Reading a minibinder interface through its substitutions

The target, a transcription activator effector-binding protein from Bacillaceae: MTLKYIKEESRTLIGFHILCSEAAYGKEIASASRVLSKEFPASTCQIGAFIPGPCEKDEDGYWLGVPLEEAGEKRAGMSVLTIPAQTYAVMTHTGSGVDIRRTYETLHSIMDVNGYERIFTSFCMEVYRRWGNQEELVVDLYEPVAAKGDILHD

The starting binder, 78 residues long: MDENFFFRYEYDDGSEVIFIVTVHEDGSVTVELEEEPGPKDKEAALKYLEERARRVAKNVGNPEVALRILKKIRELLQ

In silico complex, binder last:
């Protein structure tokens, strides 16, 4: 089974920083998404971004926003995040938000077999193409990757 | 330089209160009430949001931010 591997240019989004317990993210993201939809009803997507970092002492949280070029003027109470250019393994998730973890497990398994490893210090992106109903999401999962042997380990 | 955090609490009836919390470069805090569903258990909301405020303080590297956030939220929940 083969994944799509894409080199993406830098992206800039405007929105909110979410910082909560792991169990709360699903509801927090859904609620923030509803607020963003009211502010930006014409946006083509919503973009989530986070750094996975499995063993860090400090949590970075999760950013949710819309593409800056679709927002016009920056809104009060919103912040801008620029995501650097990066190569990703990409898999589309369709269905319930609670099942996204299973899609990540499949993505990680396939990319490992295909000779790629995760970059835990770079942003993952979740590009929502259909949102609003947490049981019927369409979201592209962007996992930052490098070919095995390109990342120096200590 | 300002960072805008999304704060949320869900009451037992499924309604939610939402704040946008801005931490400024100088460590001062602005809190805006985005949504409030009317009279609810304010102490439960404050207790839950205390943990959220501590996460923000750790994230921005300023422990005083947590108390500033909670003071503003309490004022808005009156």

The site centred on a target strand carrying Phe16 and His17, followed by a loop at Leu19 to Ser21. Beside it lay a helix presenting Lys27, Glu28, Ser31, Ala32, Arg34, Val35 and Glu39, and a stretch from Gly77 to Ser79. The binder paired its first strand with the target strand and reached the surroundings with its other strands and first helix.

All structures and binding outcomes here were computed, and none was measured. Each step was compared with the parent, the best design up to that point. Substitutions always refer to the binder.

Step 1 was F6L/R52Q. Binder Phe6 lay against target Phe16, Ser31, Ala32 and Val35, its backbone paired with His17. Arg52 hydrogen-bonded to the target's Leu19 backbone, touched Cys20 and formed a salt bridge with Glu28. The predicted effect on complex formation was negligible, so the parent stayed. Leu6 kept the pairing, Phe16 and Ala32, while Gln52 kept only the hydrogen bond. A smaller hydrophobe apparently sufficed at position 6.

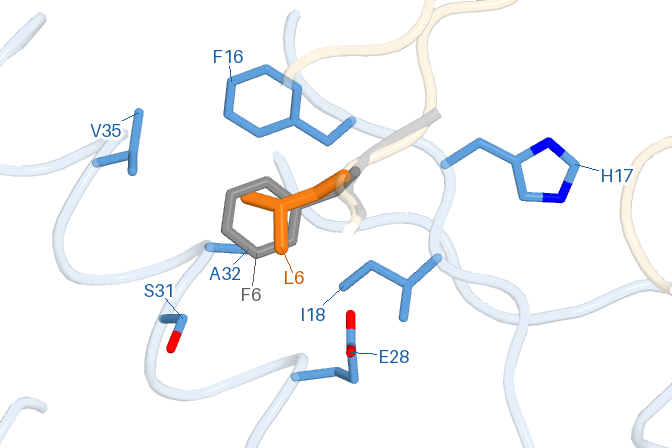
F6L near target Phe16, Ala32 and Val35, with the old side chain gray, the new one orange and target residues blue. The close-ups each come from a single predicted structure, whose polar contacts are dashed; only those that persist from model to model count as bonds in the text.

Step 2, F6D/E35W, replaced the same phenylalanine along with Glu35, which paired with target Arg34. I'd call this a heavy loser for predicted binding. The variant could not be placed reliably on the target. Burying a carboxylate in a hydrophobic patch is a plausible cause, though the bulky tryptophan may have contributed.

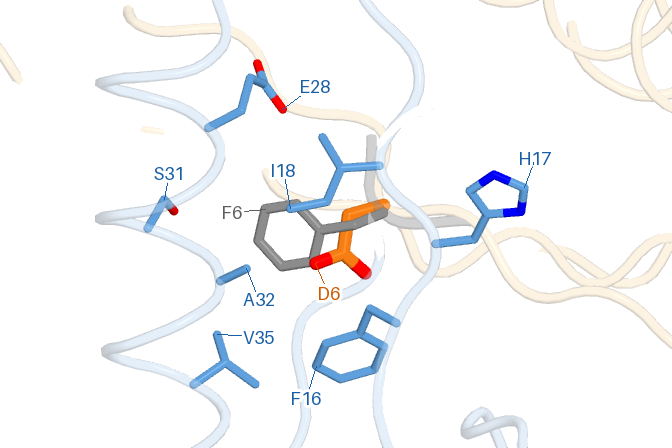
F6D, laid onto the parent's pose, near target Phe16, Ala32 and Val35.

Step 3 was E3G/R8K/R52A. Glu3 hydrogen-bonded to target His17 and touched Trp63, Arg8 lay along target Lys27 and Glu28, and Arg52 bridged to Glu28. Of parent and variant, neither was the better predicted binder. Gly3 and Ala52 gave up nearly all contact, while Lys8 rested on target Glu28 and Ser31. Glu3 and Arg52 thus looked dispensable despite their interactions.

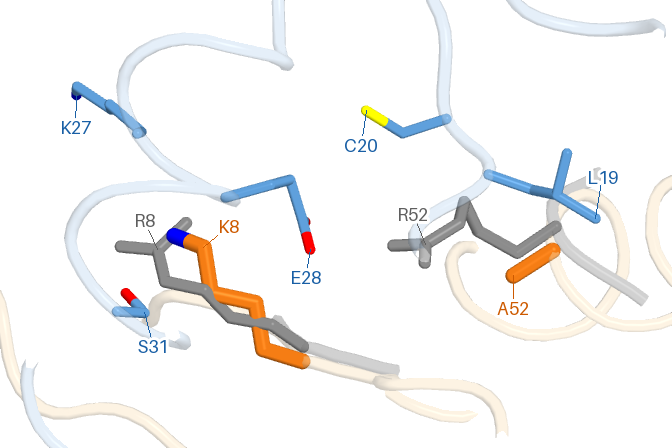
R8K and R52A with target Leu19, Cys20, Lys27 and Glu28.

Step 4 was D2S/F5N/R8Q. Asp2 grazed target Ser79, Phe5 covered target His17 and Leu19, and Arg8 lay on the target helix. The variant was predicted to bind far less strongly than the parent. Ser2 made no lasting contact, Asn5 only brushed His17, and Gln8 kept just Glu28. Binder Asn4 also lost its backbone pairing, so removing the neighbouring ring may have loosened the strand.

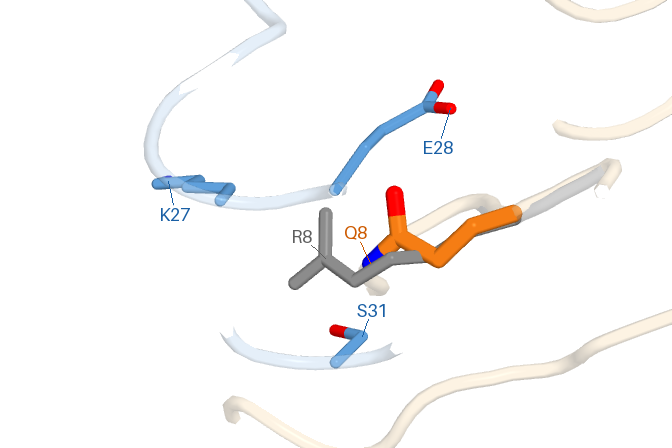
R8Q with target Lys27, Glu28 and Ser31.

Step 5 was F5Y/I20L/R55A. Phe5 covered target His17 and Leu19, and Ile20 touched target Phe16 and Gly77. Arg55 lay along target Leu19 to Ser21 and paired with Glu59. The computed consequence for binding was a loss. Tyr5 preserved the ring's contacts, but Leu20 kept only Phe16, Ala55 kept only Leu19, and binder Asn4 lost its backbone pairing. Reduced packing at 20 or 55 seemed the likelier cause.

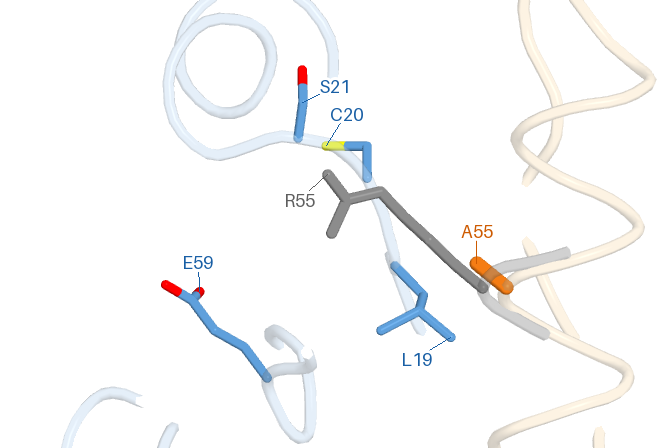
R55A with target Leu19, Cys20, Ser21 and Glu59.

Step 6, R8N/E10W/R55K, changed Arg8 on the target helix, Glu10 in its salt bridge with target Lys27, and Arg55 on the target loop. I'd count it a loser for predicted binding. Asn8 hardly reached the helix, Trp10 touched Lys27 without a complementary charge, and Lys55 lost target Ser21 and Glu59. Any of these could have mattered.

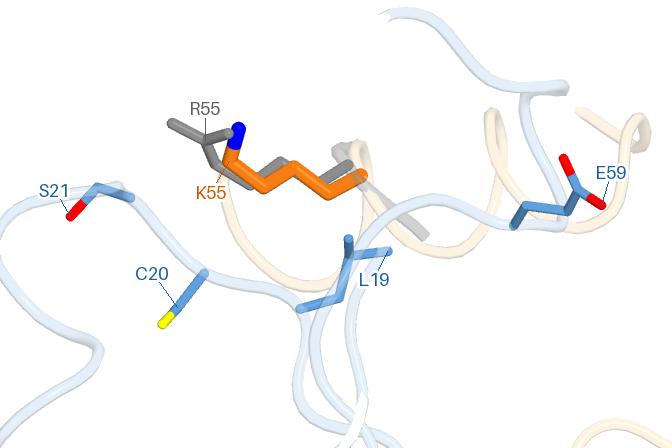
R55K with target Leu19, Cys20, Ser21 and Glu59.

Step 7 was E3M/F6V. Glu3 contacted target His17 and Trp63, and Phe6 filled the patch between target Phe16 and the helix. Of the two designs, the parent was by far the better predicted binder. Met3 made only glancing contact. Val6 kept the same partners as Leu6 in step 1, so the contacts alone did not explain the drop. Perhaps valine was too short to fill the space.

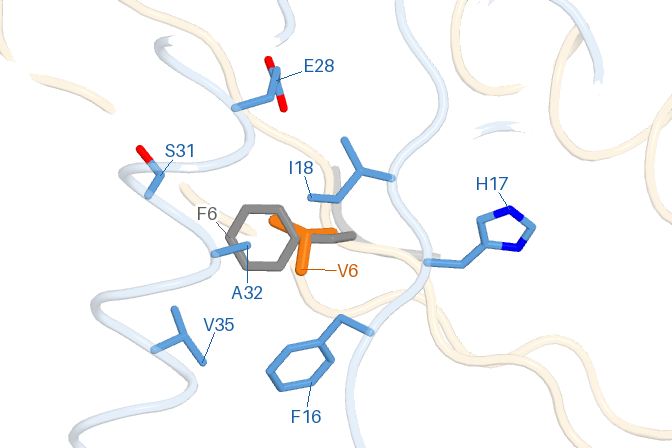
F6V with target Phe16, Ser31, Ala32 and Val35.

Step 8 was E16S/R55G. Binder Glu16 hydrogen-bonded to target Ser31 and paired with Arg34, while Arg55 covered the target loop. The variant was expected to bind less strongly than the parent. Ser16 lost its hold on the target and Gly55 merely grazed Leu19. Both lacked reach, and glycine may also have destabilized the binder's helix.

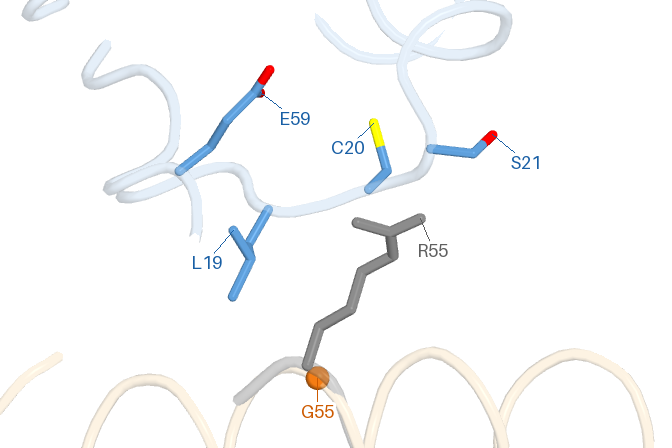
R55G with target Leu19, Cys20, Ser21 and Glu59.

Step 9, F6L/I18T, changed Phe6 in its hydrophobic patch and binder Ile18, which lightly touched target Ser31, Arg34 and Val35. The predicted result was a large loss in complex formation. Leu6 retained all the phenylalanine's partners, and Thr18 still brushed Ser31 and Val35. Since leucine had been tolerated in step 1, suspicion fell on Thr18, which may have weakened the hydrophobic surface beside position 6.

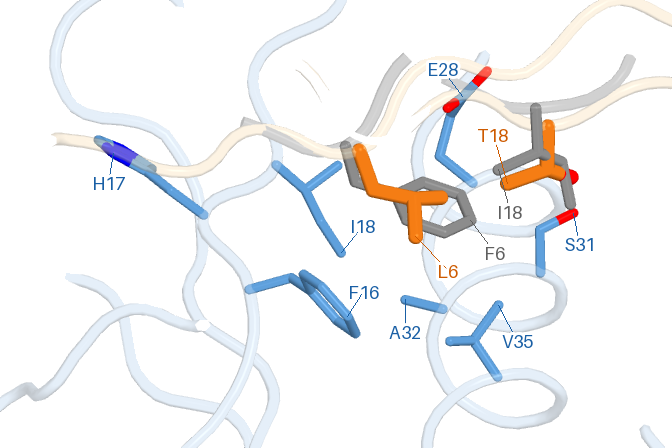
F6L and I18T with target Phe16, Ser31, Ala32 and Val35.

Step 10 was E3K/N4S/F5Y. Glu3 and Phe5 both contacted target His17. Asn4 paired with the His17 backbone, touched target Gly77 and Met78, and hydrogen-bonded to Met78 and Ser79. I'd call the set neutral for predicted binding, and it was not kept. Lys3 found target Asp58, Ser4 retained most of the asparagine's interactions, and Tyr5 matched the phenylalanine. The strand pairing survived, which probably explained the tolerance.

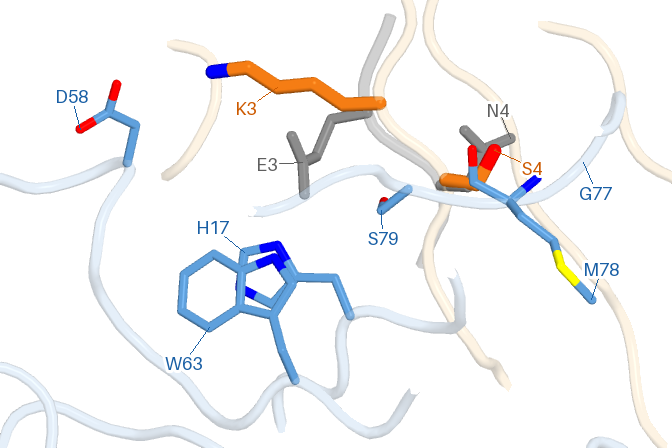
N4S and E3K with target His17, Asp58, Met78 and Ser79.

Step 11 was N4S/F5Y/E32V. Asn4 and Phe5 again lay along target His17, whereas binder Glu32 had no lasting target contact. Here the variant was the better predicted binder of the two, and it became the parent. Ser4 kept the pairing and hydrogen-bonded to the target's Gly77 backbone, Tyr5 covered His17 and Leu19, and Val32 stayed off the target. Valine may have stabilized its strand, but the difference from step 10 could also have reflected keeping Glu3.

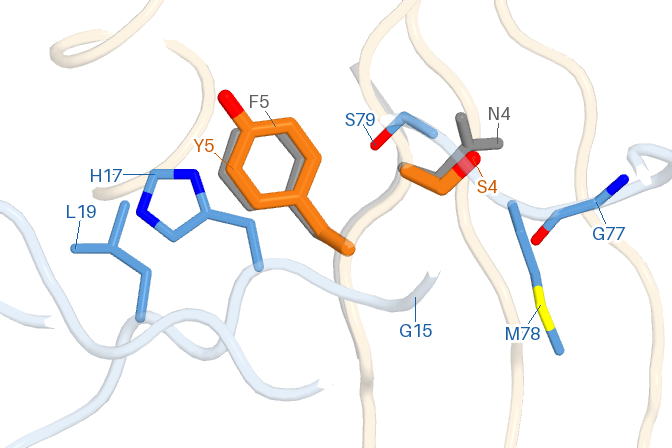
N4S and F5Y with target His17, Leu19, Gly77 and Ser79.

Step 12 was I18Q/E35R/R52V. Binder Ile18 grazed the target helix, Glu35 paired with target Arg34, and Arg52 contacted target Leu19, Cys20 and Glu28. The variant was modelled as binding less strongly than its parent. Gln18 still brushed the helix, Arg35 put a positive charge near Arg34, and Val52 only grazed Leu19. Repulsion and a polar residue at 18 were both plausible costs.

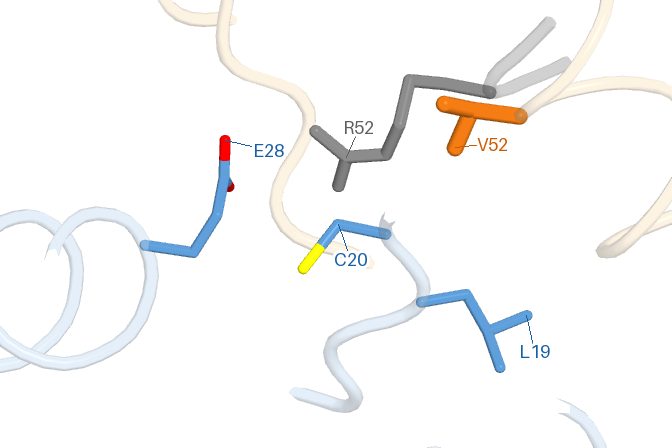
R52V with target Leu19, Cys20 and Glu28.

Step 13, E35H/K58R, replaced the glutamate paired with target Arg34 and a lysine that had no persistent contact in this parent. Predicted complex formation was essentially unchanged, and the parent stayed. Neither new residue held on to the target. The salt bridge from position 35 therefore seemed optional, as exposed ion pairs often are.

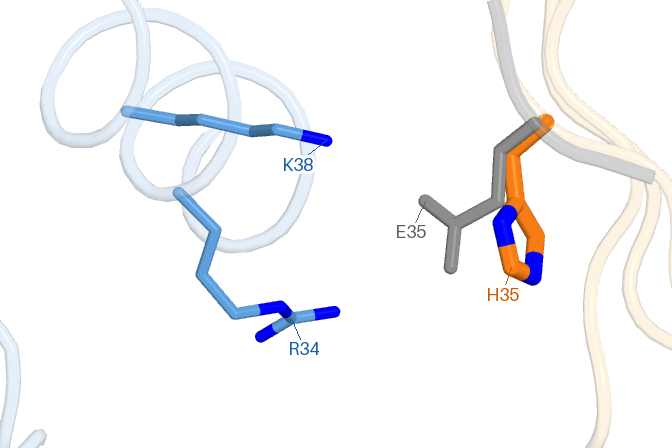
E35H with target Arg34 and Lys38.

Step 14 was E16Y/R52L. Binder Glu16 engaged target Ser31 and Arg34, and Arg52 spanned target Leu19, Cys20 and Glu28. I'd rate this a major loser for predicted binding. Tyr16 hydrogen-bonded to Arg34 but could not form a salt bridge, and Leu52 touched only Leu19. Because position 52 had accepted glutamine and alanine, losing Glu16 was the likelier cause.

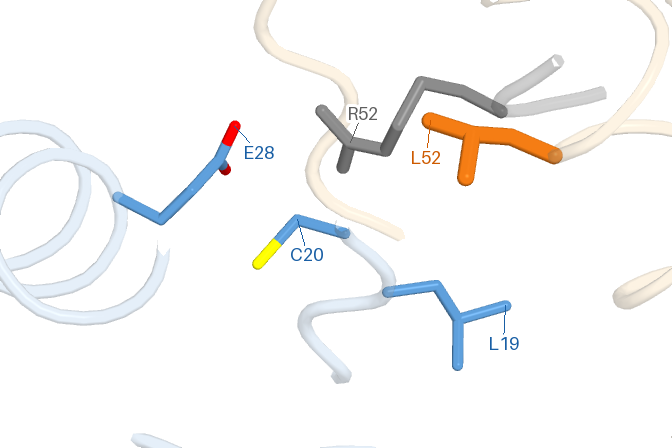
R52L with target Leu19, Cys20 and Glu28.

Step 15, F6L/R52S, revisited Phe6 beside target Phe16 and Arg52 beside target Leu19 and Glu28. Neither design was predicted to outbind the other. Leu6 kept Phe16, Ala32 and the backbone pairing, while Ser52 let go of the target. This echoed step 1 and suggested again that Arg52 contributed little.

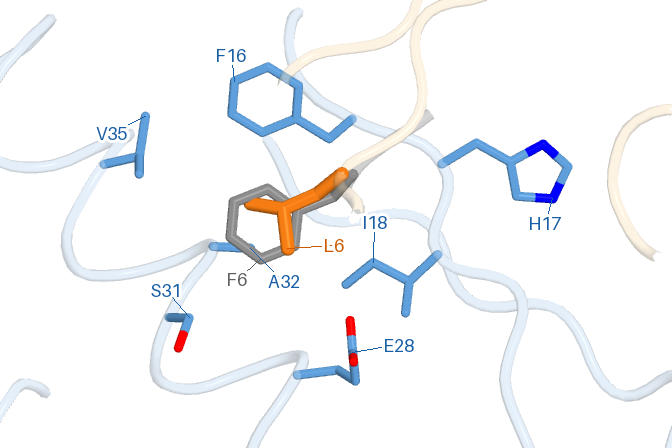
F6L with target Phe16, Ser31, Ala32 and Val35.

Step 16 was R8K/I18D. Arg8 lay along target Lys27 and Glu28, now forming a salt bridge with the latter, and binder Ile18 skimmed the target helix. The variant was predicted to bind much less strongly than the parent. Lys8 kept the packing and exchanged the bridge for a hydrogen bond to target Ser31, while Asp18 grazed Ser31 and Arg34. Lysine had been tolerated in step 3, which pointed to Asp18, possibly through the cost of partly burying a charge.

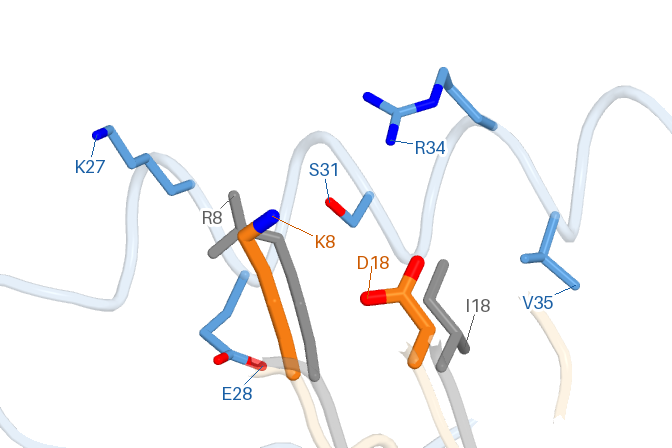
R8K and I18D with target Lys27, Glu28, Ser31, Arg34 and Val35.

Step 17 was Y5T/R55Q. Tyr5 covered target His17 and Leu19, and Arg55 rested on target Leu19 and Cys20. The computed consequence was a severe loss of binding, with no dependable placement of the binder. Shortening both residues probably uncovered Leu19, although their separate shares remained unknown.

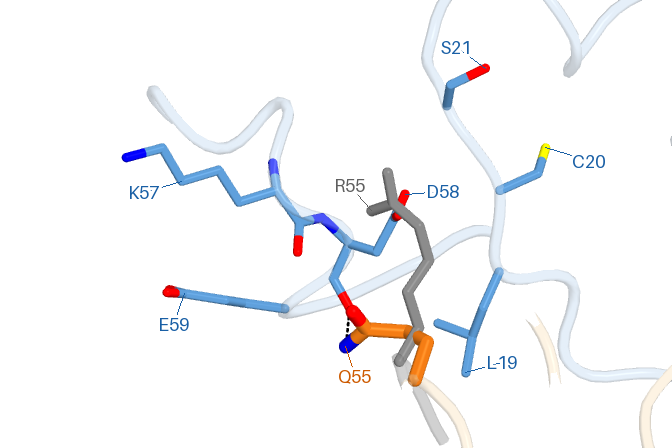
R55Q with target Leu19, Cys20 and Ser21.

Step 18 was E34K/L70M. Binder Glu34 touched target Val35 and sat near the like charge of target Glu39, while Leu70 had no regular target contact. I'd call this a winner for predicted binding, and it became the parent. Lys34 formed a salt bridge with Glu39, and binder Ile18 and Ile20 gained packing against target Val35 and Met78, respectively. Turning repulsion into attraction was the natural explanation, though Met70, still off the target, may have helped indirectly.

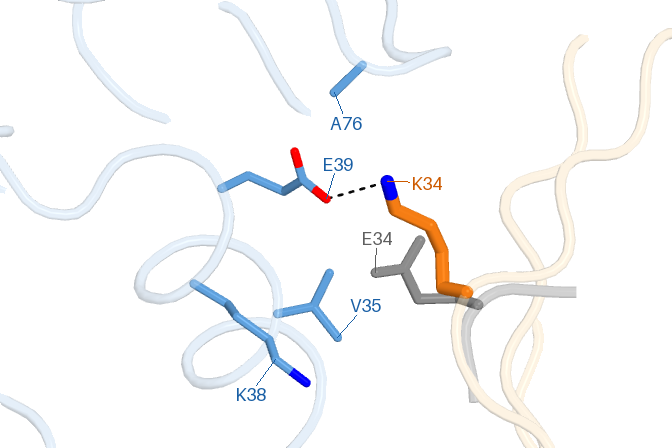
E34K with target Val35, Lys38 and Glu39.

Step 19 was S4Y/R8W/N59L. Ser4 paired with target His17 and fitted against Gly77 to Ser79, Arg8 bridged to target Glu28, and Asn59 touched target Leu19. Of the two, the parent was much the better predicted binder. Tyr4 kept the pairing but lost hydrogen bonds to the Gly77 and Ser79 backbone, Trp8 gave up the salt bridge, and Leu59 touched target Leu19 and Lys57. The new packing by binder Ile18 and Ile20 also vanished, suggesting that the large rings had shifted the binder.

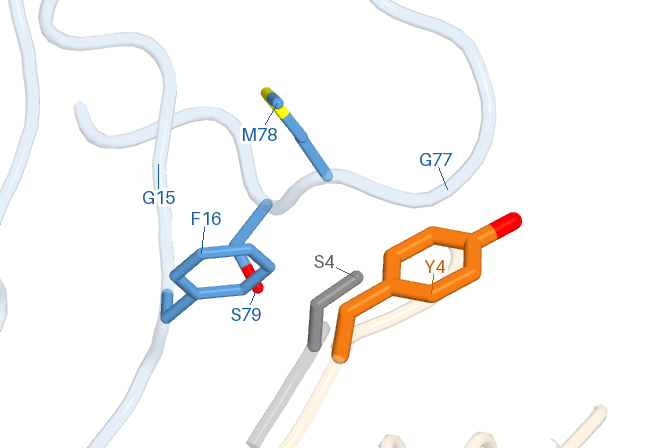
S4Y with target Phe16, Gly77, Met78 and Ser79.

The best design came from step 18 and carried N4S/F5Y/E32V/E34K/L70M. It was predicted to bind better than the start, with a confidently modelled interface.

Its sequence: MDESYFFRYEYDDGSEVIFIVTVHEDGSVTVVLKEEPGPKDKEAALKYLEERARRVAKNVGNPEVALRIMKKIRELLQ

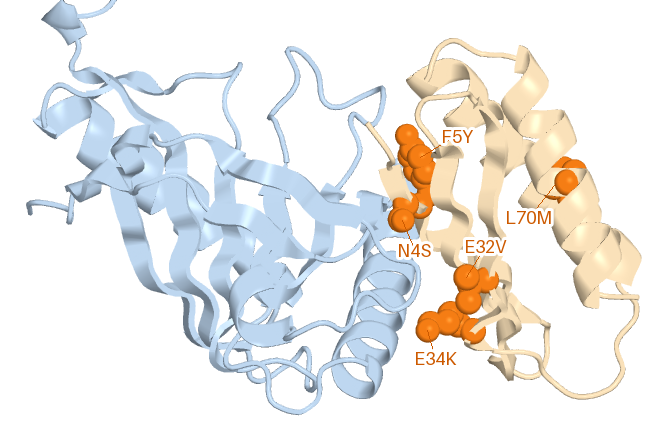
The final complex, with the target pale blue, the binder pale orange and side chains that differ from the start as orange spheres.

Because substitutions came in groups, the lessons for single positions remained inferences. The predictions favored a binder strand paired with target His17, carrying a compact polar residue at 4, an aromatic ring at 5 over target His17 and Leu19, and phenylalanine or leucine at 6 against target Phe16 and Ala32. They also favored isoleucine at binder position 18, although its contacts looked slight, and arginine at 55 along the target loop.

Around this core, the predictions favored complementary charges: arginine or lysine at binder position 8 near target Glu28, glutamate at 16 facing target Arg34, and lysine at 34 facing target Glu39. Positions 3, 35 and 52 could give up their contacts at little predicted cost. The changes to avoid were small polar residues at 5, valine or aspartate at 6, polar residues at 18, like charges facing each other, and bulky rings together at 4 and 8.